Interviewer: The target is a bacterial ester cyclase. Which part of it does the nanobody face?

Designer: A mostly helical surface with adjoining loops, mixing charged and hydrophobic side chains. All structures and binding outcomes here are computed predictions, not measurements.

Interviewer: The target sequence is: MPTNVELIKSAVEAMNSRQLDRLVELFAPDMVRHDLAGAWPDVAGEQLSDLLGELFRGVPDLHINLLDVFGDGDRVASRIVFEGTHQGPLFGREGTGRRIAVNQLNIYRVADGKLAESWQLPDVAGFLSQIGG

The starting nanobody is: EVQLVESGGGLVQPGGSLRLSCVGSGRLSGIISMGWYRQAPGQEPEFLARIFRNGLTFYADSVKGRFTISRDLAKSTVYLQMDYLKPEDTAVYYCNAVYGPTLKLAWGQGTQVTVSS

Computed backbone of the complex, before any changes:
């Protein structure tokens, strides 16, 4: 049985390899993503998958570095940096061609061995600083 | 439900080309993403390529530059163009689809590709 921490590691691997099919197998059917930075609406189901496609359009070479991950009960916390080249729309800014490395903190709720809900906080202010404003 | 049928496999010489097709049927309006995998006997399945409904494509490093994924929305079909084929490309090739609204997964039955001199 994969641990809740192993679920997060698997999700990062699927994101980095662009295997959406592997990623969605880790989701509960009613998985909801909350964006605490207010840059995106809350999304679920196919809207969540569409958001991931738009993220890849903004940063086609996106790579996620998982820096910390730990669990307690049905919750998992993670600290990541996502990096790449700002090539298309991201956080309300058209692509600048600049390299970015954006810190992000996340909390996940796990239910029945699946990711059921997430609260994600990307460092939008840090991103804006890196692209010149 | 979405059903997928691969075709276009066969025998080809090293250095040759082959175009695989994956035709979707059923509730096609919900397809979000389609991809290709291959599996040789005794090997783990290998991811090759994926296309999102927004048009973005991604490739495994092992096939980048030789394989091209594309789609024909009018025909509900995804293709894998395979160029400069090598004997190590010999495998059964599978397509899959992620479809909504609740992110279900469908697989095809596979098509054999054999690269042999």

Numbering runs sequentially along each chain, not by an antibody scheme. Each variant is compared with the parent sequence, the best design so far. Evaluate L56I+L105I: better binder, worse binder, or equivalent?

Designer: A better binder, by prediction, so both edits carry forward. In CDR2, I56 keeps the target's R57 but loses its F56. In CDR3, I105 adds the target's V24 to existing contacts with D21 and E25. That hydrophobic contact may help, but neither edit can be credited alone.

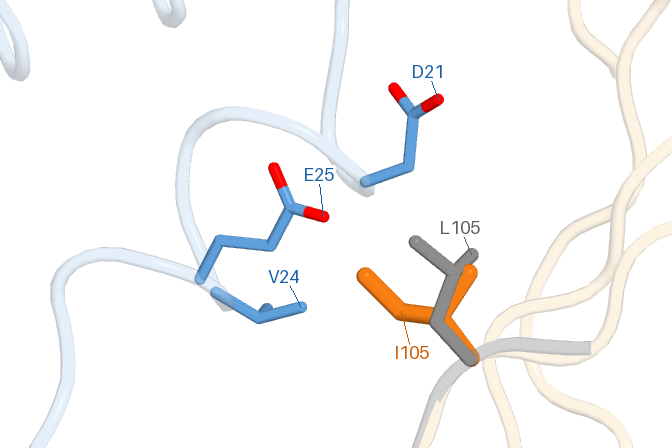
L105I beside target D21, V24 and E25, with the old side chain gray, the new one orange and target residues blue. Each close-up shows one of several predicted models, with close polar atoms joined by dashes; the text follows the consensus of the predictions, so the two can differ.

Interviewer: Does F52M make this binder stickier to the target?

Designer: Yes, it is predicted to be stickier, and the edit stays. This CDR2 side chain goes from touching target L20, G53 and F56 to L20 alone. Binder F47 gains target R18, while binder Y37 and V98 lose packing against target Q19 and L20, respectively. These contacts don't readily explain the gain.

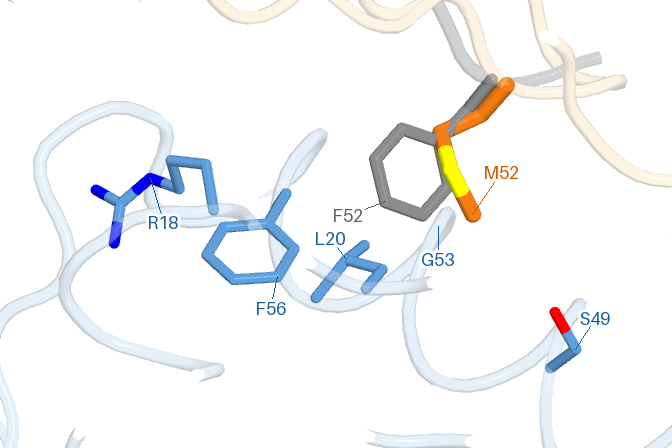
F52M with target R18, L20, S49, G53 and F56.

Interviewer: After G100I, does binding go down?

Designer: Yes, predicted binding falls sharply. This CDR3 glycine only grazes target E46, yet isoleucine leaves no reliable pose. The loop may need glycine's small size or backbone freedom.

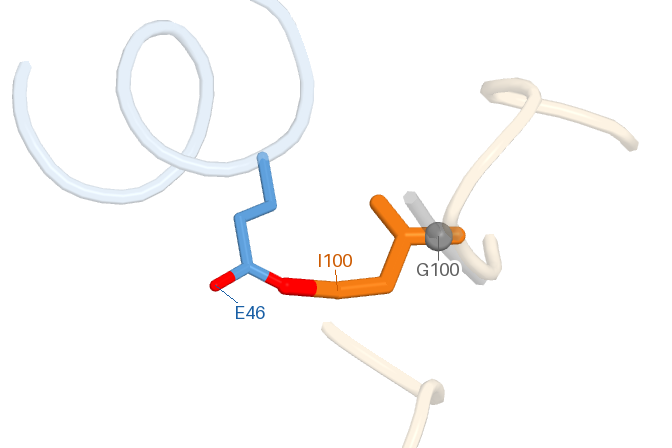
G100I near target E46.

Interviewer: Evaluate I32L+R50Y: better, worse, or equivalent?

Designer: Far worse in the prediction, with no convincing complex. In the parent sequence, CDR1's I32 rests against target E46 and S49, and CDR2's R50 forms a salt bridge with target D21. Either edit could be responsible.

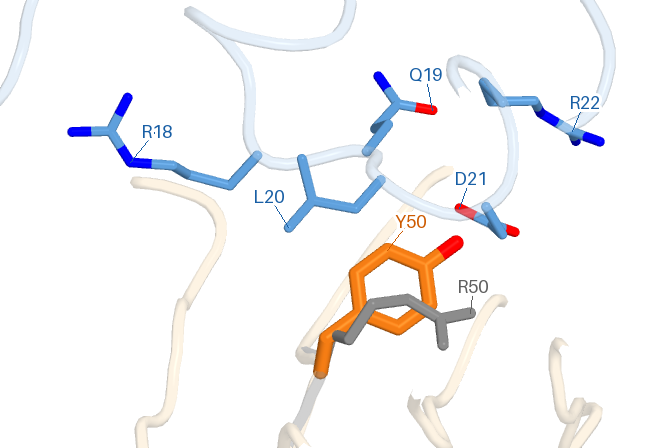
R50Y laid onto the earlier design's pose, with target R18 through R22.

Interviewer: Does R50F alone make it stickier?

Designer: No, it is expected to be much less sticky, and its placement is uncertain. Phenylalanine cannot form the salt bridge to target D21, and it also introduces a rigid ring. This variant doesn't separate those effects.

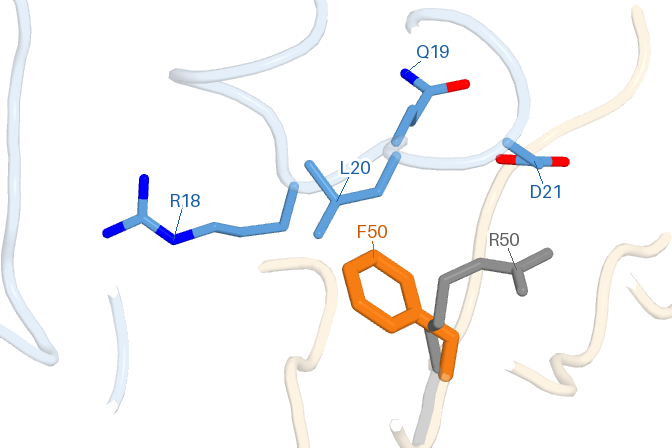
R50F laid onto the earlier design's pose, with target R18 through D21.

Interviewer: Does binding drop after R50L?

Designer: No, predicted binding rises instead, and L50 joins the parent sequence. It trades the salt bridge for packing against target L20. Binder M52 shifts from L20 to target G53 and F56, and binder P101 loses its backbone hydrogen bond to target E46. So the salt bridge is dispensable, and the aromatic rings were probably the wrong size or shape for a spot that suits leucine.

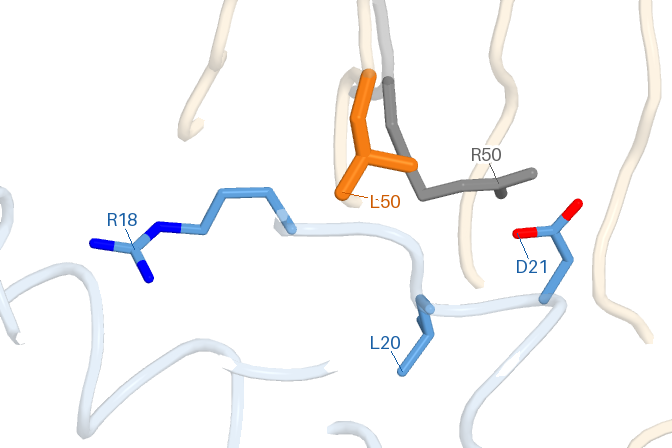
R50L with target R18, L20 and D21.

Interviewer: Is I105E better, worse, or equivalent?

Designer: A far worse binder, as modelled, without a dependable pose. I105 lies against target D21, V24 and E25. Glutamate would put a negative charge beside two acids, probably repelling them while sacrificing hydrophobic contact.

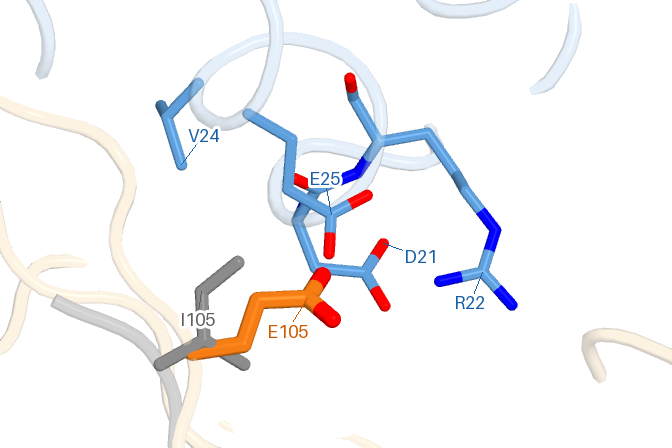
I105E laid onto the earlier design's pose, with target D21, R22, V24 and E25.

Interviewer: Does G55Q make it stickier?

Designer: No, it is predicted to be about equally sticky, so glycine stays. Both residues only brush target R57 from CDR2, which suggests the added side chain has little to engage.

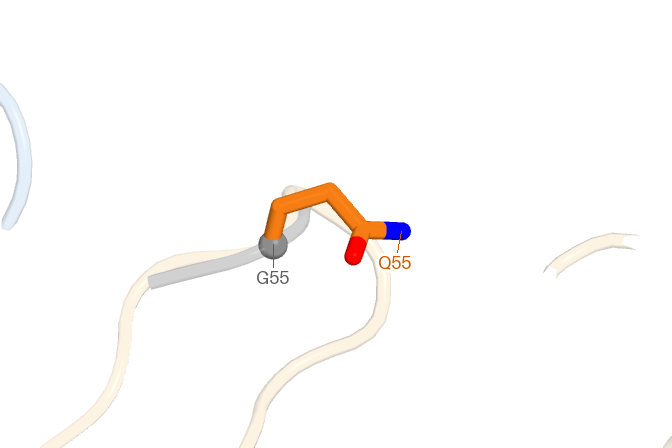
G55Q, with no target residue close enough to draw.

Interviewer: After F58R+T102V, does binding fall?

Designer: Yes, computed binding falls steeply, and the pose changes. In the parent sequence, CDR2's F58 sits against target R18 and F56, while CDR3's T102 skims target P29. Now R58 forms a salt bridge with target D123 and touches A125 and S129. V102 meets target W40 and F91, with a backbone hydrogen bond to A39. Arginine may be unwelcome beside target R18, though the two edits' effects can't be separated.

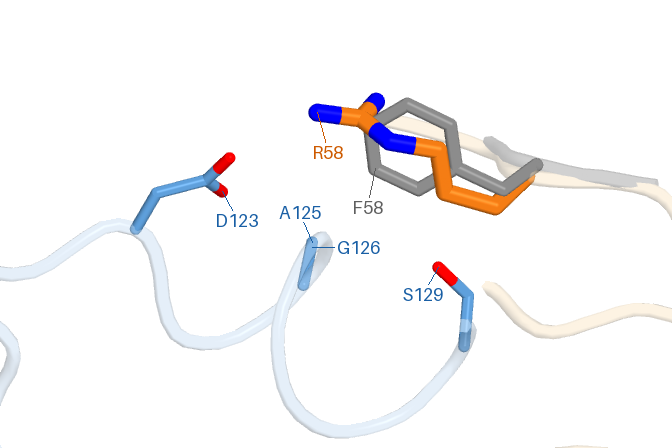
F58R with the old binder laid onto the new pose, beside target D123, A125, G126 and S129.

Interviewer: Evaluate L103K: better, worse, or equivalent?

Designer: Far worse by prediction, with no trustworthy placement. In CDR3, L103 nestles against target V24, F27 and G45. Burying lysine's charge in that nonpolar patch is probably costly.

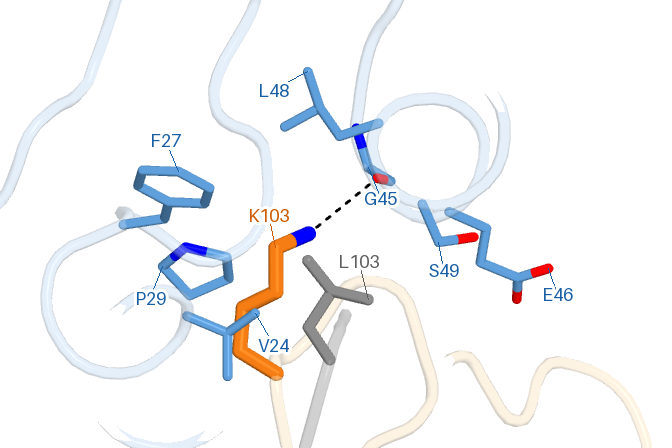
L103K with target residues including V24, F27, G45 and E46.

Interviewer: Does S29D+I105L make it stickier?

Designer: No, much less sticky in the model. Position 29 in CDR1 has no consistent target contact before or after. Leucine at 105 keeps target D21 and E25 but loses V24, while binder P101 regains its bond to target E46. Losing V24 may matter, but so may the new aspartate.

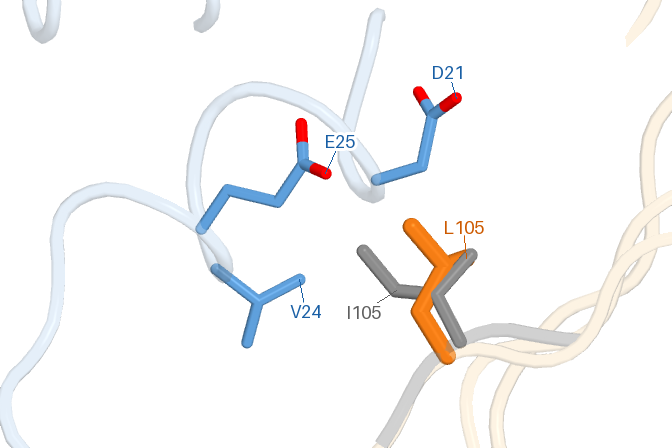
I105L with target D21, V24 and E25.

Interviewer: Does binding go down after M52N?

Designer: Yes, predicted binding drops a long way. M52 lies against target G53 and F56, whereas N52 scarcely reaches target H63 and N65 in a different pose. A short polar side chain probably cannot replace methionine's hydrophobic packing.

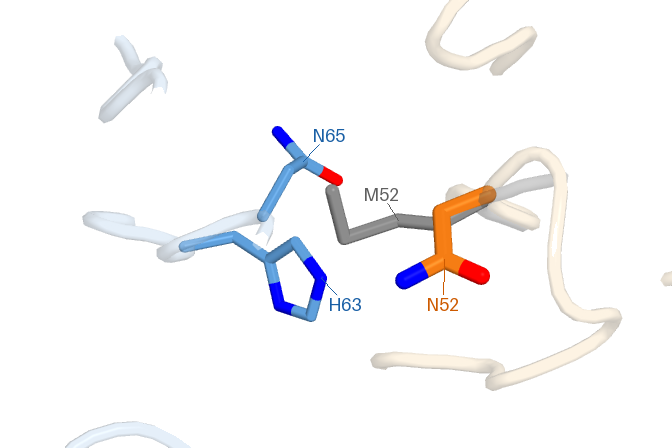
M52N with the old binder laid onto the new pose, near target H63 and N65.

Interviewer: Is I32F+L103H better, worse, or equivalent?

Designer: A far worse binder, as computed. F32 keeps target S49, leaves E46 and reaches L20, V24 and L52. H103 keeps target V24 and G45, swaps F27 for L48, and hydrogen-bonds to G45's backbone. Binder M52 gains target L20, but binder Y37 and N96 lose packing against target Q19 and D21, respectively. The rings may disturb the surrounding fit despite their new contacts, though neither can be blamed alone.

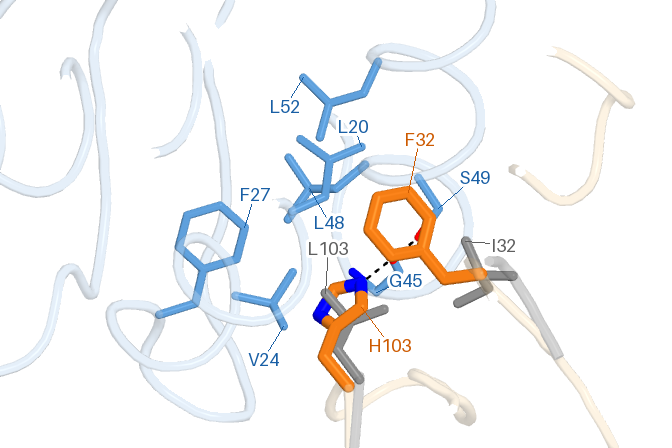
L103H and I32F with target L20, V24, F27, G45, L48, S49 and L52.

Interviewer: Does N96H make it stickier?

Designer: No, it is expected to be less sticky. This CDR3 position still touches target D21 but no longer hydrogen-bonds to it. That loss probably outweighs the return of binder P101's bond to target E46.

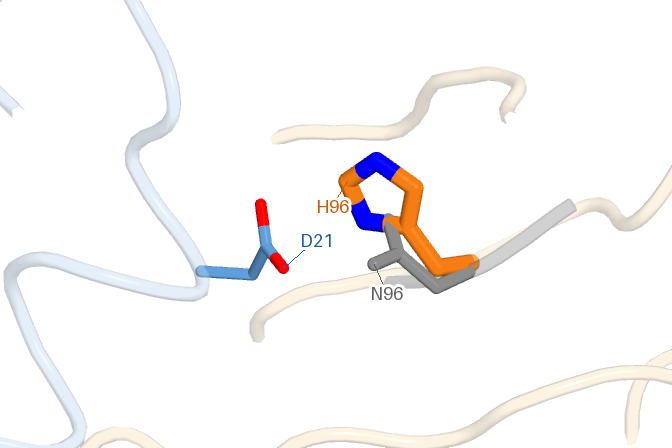
N96H beside target D21.

Interviewer: After G30D, does binding fall?

Designer: No, predicted binding stays about level, and the edit isn't kept. CDR1's G30 hardly touches target E46. Aspartate puts a like charge near it, while binder P101 regains its backbone bond there. The effects may cancel, or both may be small.

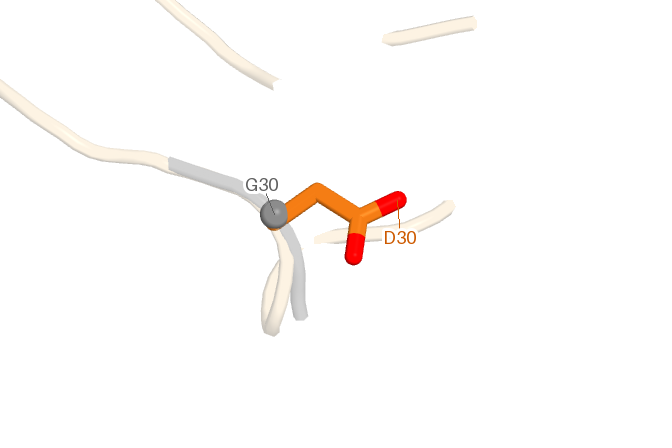
G30D, with no target residue close enough to draw.

Interviewer: Which design is best overall?

Designer: The one carrying R50L+F52M+L56I+L105I. It is predicted to bind far better than the start, with a confidently modelled interface. Its sequence is: EVQLVESGGGLVQPGGSLRLSCVGSGRLSGIISMGWYRQAPGQEPEFLALIMRNGITFYADSVKGRFTISRDLAKSTVYLQMDYLKPEDTAVYYCNAVYGPTLKIAWGQGTQVTVSS

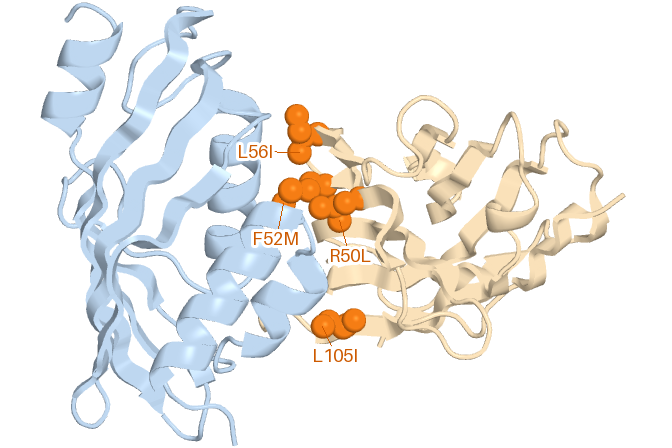
The whole final complex, target pale blue and binder pale orange, with side chains that differ from the start as orange spheres.

Interviewer: What does this target want from a binder?

Designer: The predictions favor nonaromatic hydrophobic side chains at four positions: L50 against target L20, M52 against target G53 and F56, L103 against target V24 and F27, and I105 reaching target V24. Binder I32, F47, I56, F58 and V98 complete the packing, though their individual contributions aren't isolated.

Among polar contacts, they favor N96 hydrogen-bonding to target D21. The best design also retains Y37's hydrogen bonds to target Q19 and D21, R53's salt bridges to target E46 and D50, and N54's bonds to target G53, E54 and R57.

On the binder, the predictions argue against a ring at 50, a short polar residue at 52, a bulky replacement for G100, a positive charge at 103 and a negative one at 105. They favor a good fit over extra contacts, even at the cost of a salt bridge.